The starting design is a 115-residue nanobody (VHH) directed at a nucleotidyltransferase family protein from Brachybacterium.

Target sequence: MDAEVVTHQPTVTLQDVRAAAPRIRSVVKKHRGTGRVLVFGSVARGTTSRASDVDLLVEFESAASYFDLIAAQLELSDELGVPVDVMSLGARGRAADHARAQAVALT

Starting design: QVQLQESGGGLVQPGGSLRLSCAASGSVSGIELTGWYRQPPGKQREWVATIFSDGDTEYADSVKGRFAISRDNAKNTVYLQMNDLKPEDTAVYYCNAVKDWGVSWGQGTQVTVSS

Backbone model:
Amino acid sequence: MDAEVVTHQPTVTLQDVRAAAPRIRSVVKKHRGTGRVLVFGSVARGTTSRASDVDLLVEFESAASYFDLIAAQLELSDELGVPVDVMSLGARGRAADHARAQAVALT
Amino acid sequence: QVQLQESGGGLVQPGGSLRLSCAASGSVSGIELTGWYRQPPGKQREWVATIFSDGDTEYADSVKGRFAISRDNAKNTVYLQMNDLKPEDTAVYYCNAVKDWGVSWGQGTQVTVSS
């Protein structure tokens, strides 16, 4: 018997995220992103590993504000059907350094 | 990481008032802004108000003059005072905080304005 997905939380794989790359880049560019996106966190640990959220590093234009960050995060969550956390690729600090070190390209 | 917990939602009649609270815990040093968003039934989440680390505030046009955002730094809590509530203010209200170009969200509190 196939394991029926009777979960109350959808999940995605890196493969799913990469299949959505054109939509992800479109949303990012709408909100003053350059289009450069990397994937990190649990979804990035294997192409078939399942995750209940998606962590993205997004390069933003210099004119972008925190409102662009928040708007991108909300719209991407709607597009992907799972929570999306967005961090600026240019962010400083240990968490950002760690994220960049483990990140893989969107495509 | 910052954890956020909203409270203060409820059922209120048109013209009434409520005060929402957003309590922050965890690594709260360095929060650059805190905001309130709301999700009306069947709609996408929309911006309501923001308070910045320097104390400046901004409001969506639909709530200007009726809502006031404020902060109590000693309690790490941001408030949304909502006055003259209207049925269109019915929504789940979420707070968020931005730190280090990352966003943390609370789980939401329901506000229902109904006669």

All structures and outcomes here are model predictions, and experiments might show otherwise. Residues are numbered sequentially along each chain, not by an antibody scheme.

The nanobody sits against a largely hydrophobic target helix. In CDR1, E32 and L33 lie against target Y66, with E32 also forming a hydrogen bond to it. Framework W47 and CDR2 residues T50 and F52 meet target F67. In CDR3, V98, W101 and V103 together cover target Y66, L69 and I70, and W101 also reaches S65 and S88. Framework Y37 and W105 contact target I70 and L74, R45 contacts L74, and Q44 hydrogen-bonds to target D78.

Each trial makes replacements in the parent sequence, the best nanobody design up to that point.

## Trial 1: K99S

Swap in K99S and the nanobody ends up a weaker predicted binder, so the parent sequence stands. This CDR3 lysine has no consistent contact with the target, yet the serine variant cannot be placed reliably. The contacts do not explain the loss.

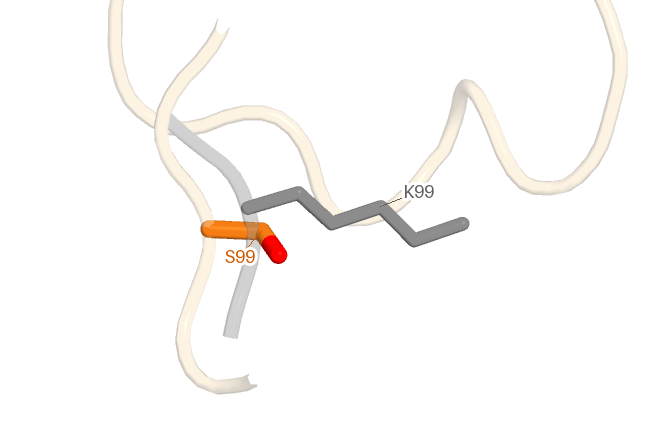
K99S, with no target residue near enough to draw; close-ups show the old side chain in gray, the new one in orange and target residues in blue. In every panel, a dashed line is a polar contact in that particular model; a bond that most other predictions lack is treated as absent in the text.

## Trial 2: N96L and V103H

In summary, N96L with V103H is a large predicted setback, and neither is kept. In the parent's CDR3, N96 grazes target I70 and V103 rests on L69 and I70, whereas the variant has no dependable binding position. A polar histidine may suit this aliphatic patch poorly, but either replacement could be responsible.

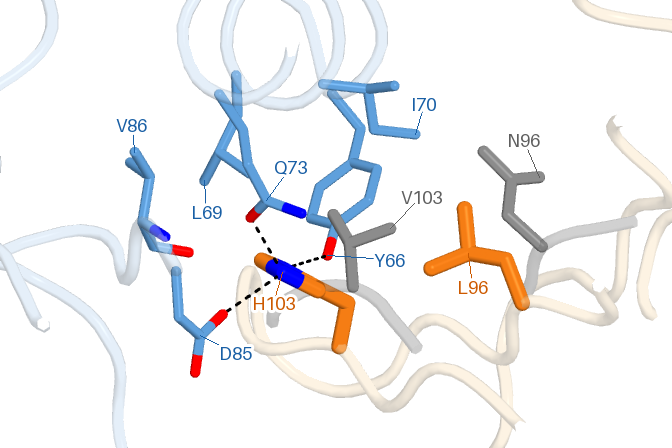
N96L and V103H near target Y66, L69, I70 and Q73.

## Trial 3: N96V

The predicted effect of N96V on binding is favorable, and it enters the parent sequence. Valine, like asparagine, only brushes target I70, so no new contact explains the gain. A compact nonpolar side chain may fit beside isoleucine better than an amide that needs hydrogen-bond partners.

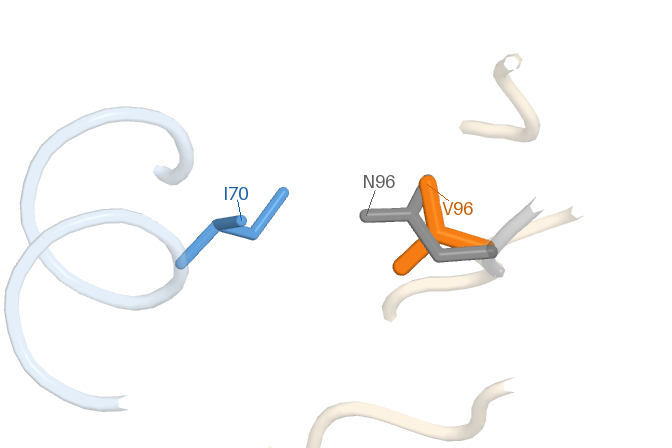
N96V beside target I70.

## Trial 4: V103I

Relative to the parent sequence, V103I improves modelled binding and is carried forward. Both side chains contact target L69, I70 and Q73. The extra carbon of isoleucine plausibly fills the same space more completely.

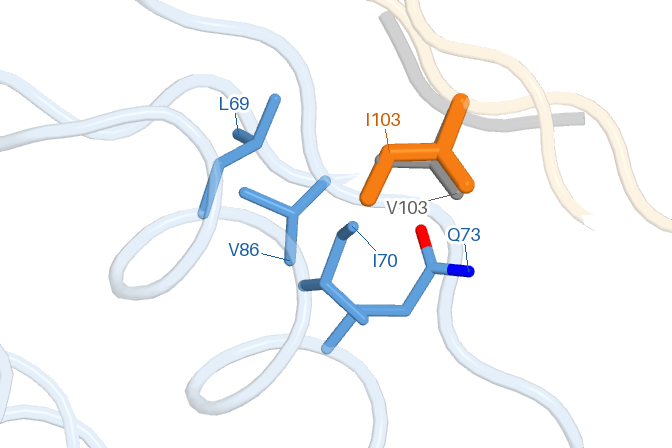
V103I with target L69, I70, Q73 and V86.

## Trial 5: E32A

Swap in E32A and the nanobody is expected to bind much like the parent sequence, which is retained. Alanine gives up the hydrogen bond to target Y66 but still lies against that residue, suggesting that this CDR1 bond contributes little overall.

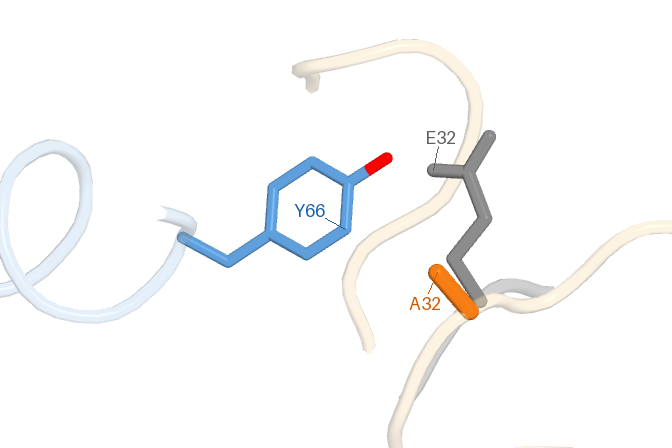
E32A beside target Y66.

## Trial 6: G102R

G102R amounts to a predicted improvement and is adopted. The CDR3 glycine makes only glancing contact with target L69, while arginine lies against M87 on a target strand. Its long side chain probably helps by extending the interface beyond the helix.

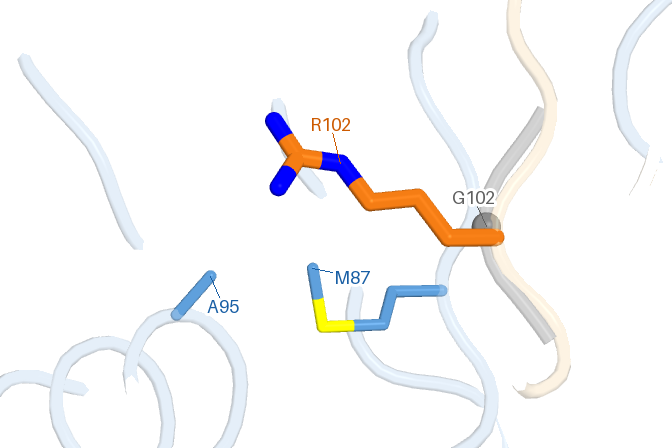
G102R with target M87 and A95.

## Trial 7: E32G and F52L

The computed effect of E32G with F52L is favorable, and both join the parent sequence. Position 32 loses its hydrogen bond and most of its contact with target Y66, and L52 only skims target F67. Elsewhere, binder L33 gains contact with F67, V96 settles against target I70, and D100 forms a backbone hydrogen bond to Y66. Smaller residues may let their neighbors seat more closely, although the gain cannot be assigned to either replacement.

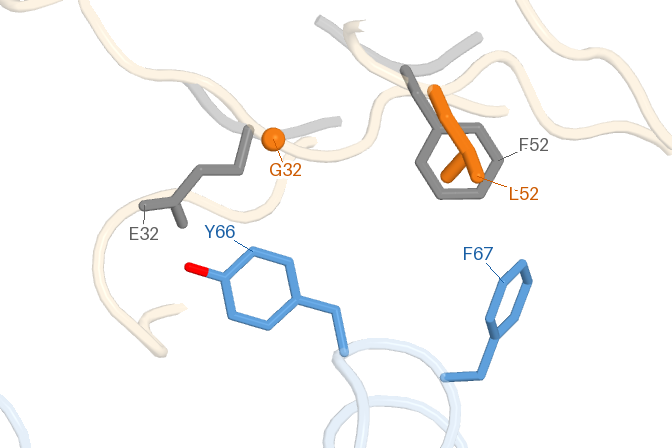
E32G and F52L with target Y66 and F67.

## Trial 8: V98Y

Relative to the parent sequence, V98Y sharply reduces predicted binding and is rejected. The CDR3 valine touches target Y66 and I70, but tyrosine keeps only Y66. Binder L33 and T50 lose target F67, and Q44 no longer rests against target D78. A new salt bridge from binder R102 to target D85 does not compensate. The ring is probably too bulky for this central position.

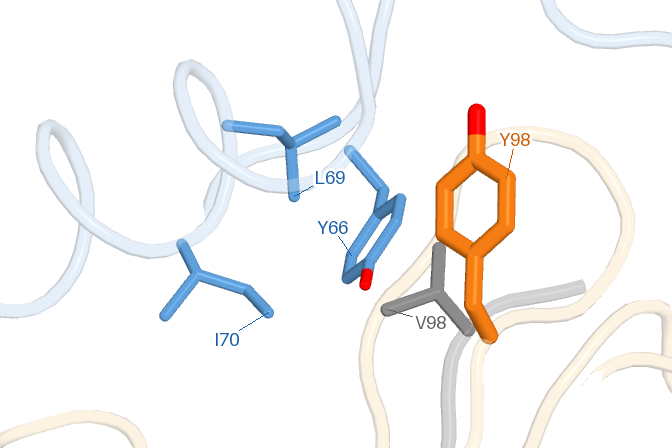
V98Y with target Y66, L69 and I70.

## Trial 9: V96A

Swap in V96A and predicted binding weakens, so valine stays. Alanine scarcely reaches target I70, and the binder also loses the Q44 hydrogen bond to D78 and the T50 contact with F67. Together with trial 3, this suggests that position 96 benefits from both the size and the nonpolar character of valine.

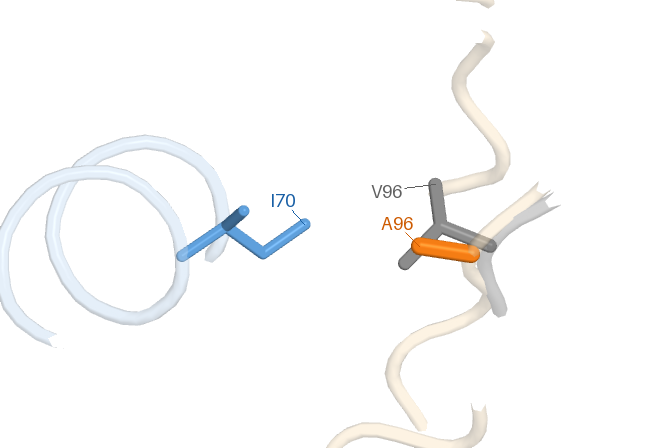
V96A beside target I70.

## Trial 10: T50H and I103N

The summary for T50H with I103N is a predicted setback, and both are dropped. Histidine retains little of threonine's contact with target F67, which binder L33 also loses. Asparagine trades isoleucine's packing against target L69, I70 and Q73 for a hydrogen bond to Q73. Reduced hydrophobic coverage at either site could account for the result.

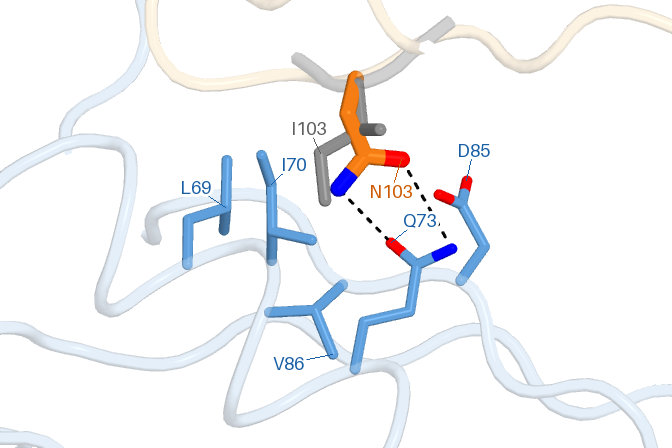
I103N with target L69, I70 and Q73.

## Trial 11: L33V and D100F

The modelled effect of L33V with D100F is strongly detrimental, leaving the parent sequence unchanged. The shorter valine keeps target Y66 but no longer reaches F67, while F100 preserves the backbone hydrogen bond to Y66. The lost F67 contact may matter, but this trial alone cannot separate the two replacements.

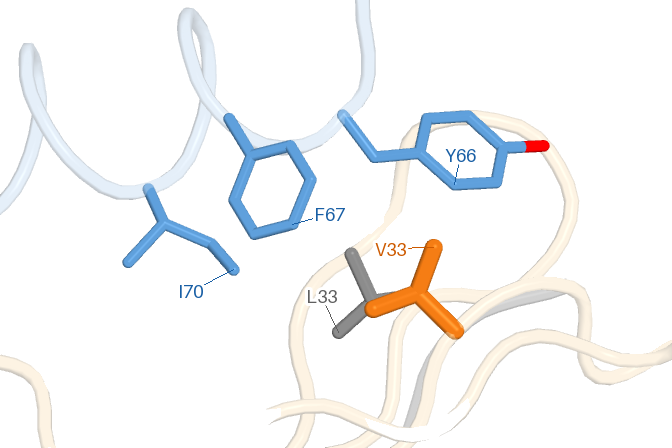
L33V with target Y66, F67 and I70.

## Trial 12: L33D

Compared with the parent sequence, L33D greatly reduces expected binding and is discarded. Aspartate touches target Y66 but not F67, and the backbone hydrogen bond from binder D100 disappears. Placing a carboxylate against these aromatic rings probably costs hydration while offering little hydrophobic contact in return.

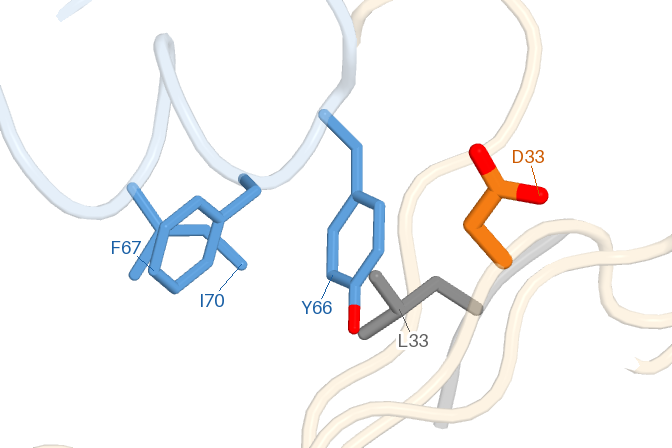
L33D with target Y66, F67 and I70.

## Trial 13: G32Y

Swap in G32Y and the nanobody is predicted to bind more weakly, so glycine remains. Tyrosine restores full contact with target Y66, but binder V96 loses its packing against I70 and D100 its hydrogen bond to Y66. Both interactions arose in trial 7, and a ring here may disturb that closer seating.

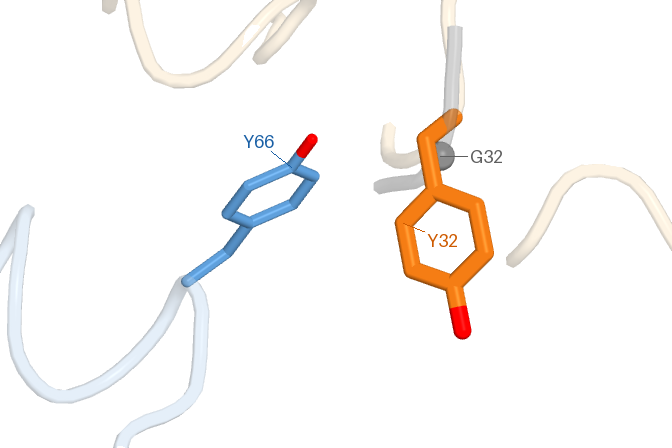
G32Y beside target Y66.

## Trial 14: W101M and I103V

W101M with I103V amounts to a large computed setback, and neither is retained. The parent's tryptophan spans target F60, A64, S65, Y66, L69 and S88. Methionine keeps only Y66, L69 and S88, adding a hydrogen bond between its backbone and that of S88. Binder R102 gains a salt bridge to target D85, but L33 loses F67 and D100 loses its hydrogen bond.

V103 keeps the same partners as isoleucine, yet it reverses the favorable replacement of trial 4. Losing the broad indole surface probably adds to that cost, though W101M is not tested alone.

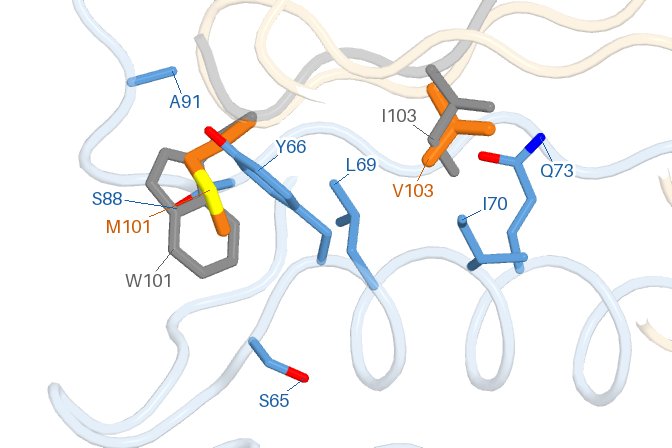
W101M and I103V with target S65, Y66, L69, I70, Q73 and S88.

## Trial 15: L33F

The predicted effect of L33F is about neutral, and leucine stays. Phenylalanine maintains contact with target Y66 and F67 and adds I70, a gain perhaps offset by the loss of binder D100's backbone hydrogen bond. The variants at position 33 suggest a preference for a hydrophobic side chain long enough to reach both target rings.

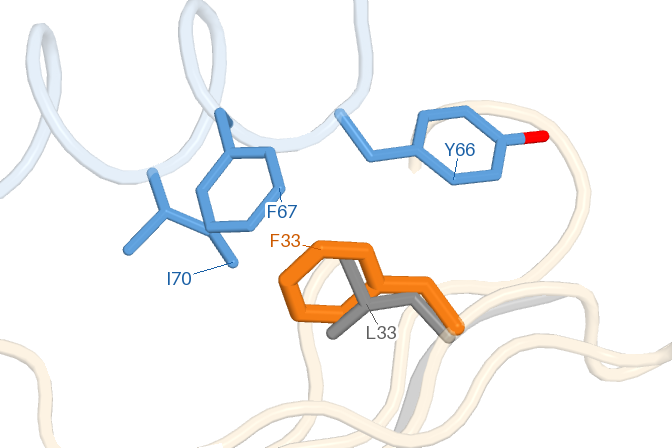
L33F with target Y66, F67 and I70.

## Trial 16: D100F

Relative to the parent sequence, D100F reduces modelled binding and is not kept. The backbone hydrogen bond to target Y66 persists, so the contacts leave the decline unexplained. The loss is smaller than in trial 11, implying that L33V adds a penalty there.

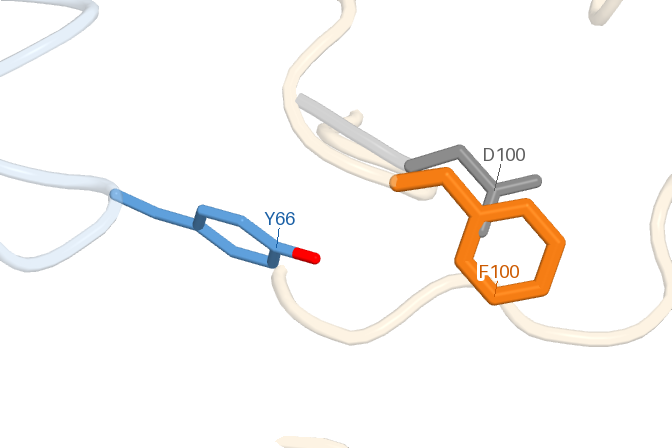
D100F beside target Y66.

## Trial 17: T50V and I103R

Swap in T50V and I103R and the nanobody ends up a far weaker predicted binder, so both are rejected. In the parent, T50 meets target F67 and I103 covers L69, I70 and Q73, but the variant's placement is too uncertain to assign contacts. A long, charged arginine may be ill suited to this mostly nonpolar patch, although T50V could also contribute.

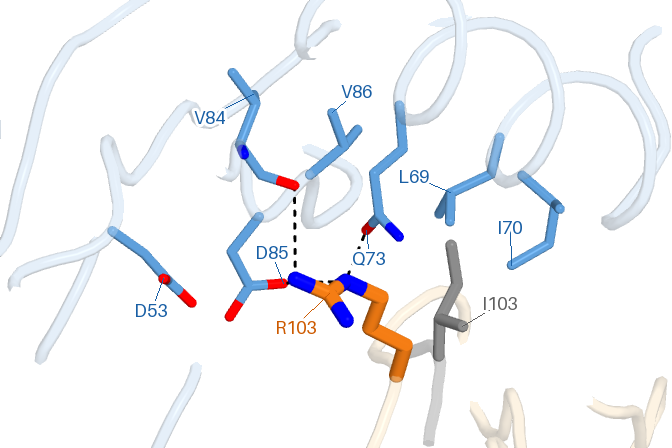
I103R near target L69, I70, Q73 and D85.

## The final design and the target's preferences

The best design is the one reached in trial 7, carrying E32G, F52L, N96V, G102R and V103I. It is predicted to bind far better than the starting design, and its interface is modelled with confidence.

Final design: QVQLQESGGGLVQPGGSLRLSCAASGSVSGIGLTGWYRQPPGKQREWVATILSDGDTEYADSVKGRFAISRDNAKNTVYLQMNDLKPEDTAVYYCVAVKDWRISWGQGTQVTVSS

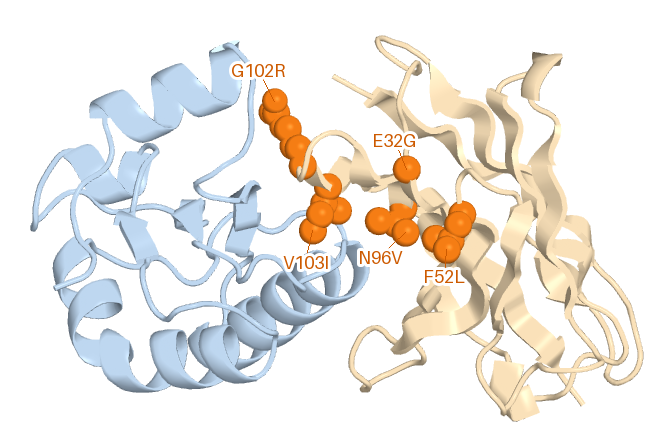
The final complex, with the target in pale blue, the binder in pale orange and side chains that differ from the start as orange spheres.

The predictions favor closely fitted hydrophobic coverage of target Y66, F67, L69, I70 and L74. On the binder, this means leucine or phenylalanine at 33, compact valines at 96 and 98, isoleucine at 103 and probably a broad tryptophan at 101. Arginine at 102 extends the interface to target M87. Glycine at 32 and leucine at 52 are favored as a pair. Binder T50 and the unvaried framework residues Y37, Q44, R45 and W105 complete the contact surface.

The predictions disfavor tyrosine at 32 or 98, shortened side chains at 33 or 96, and aspartate at 33. Polar or charged residues at 103 also fare poorly, though they are tested only alongside other replacements. K99 and D100 are preferred to the alternatives tried, despite having no evident side-chain partner on the target. New hydrogen bonds or salt bridges do not make up for lost hydrophobic packing in these models.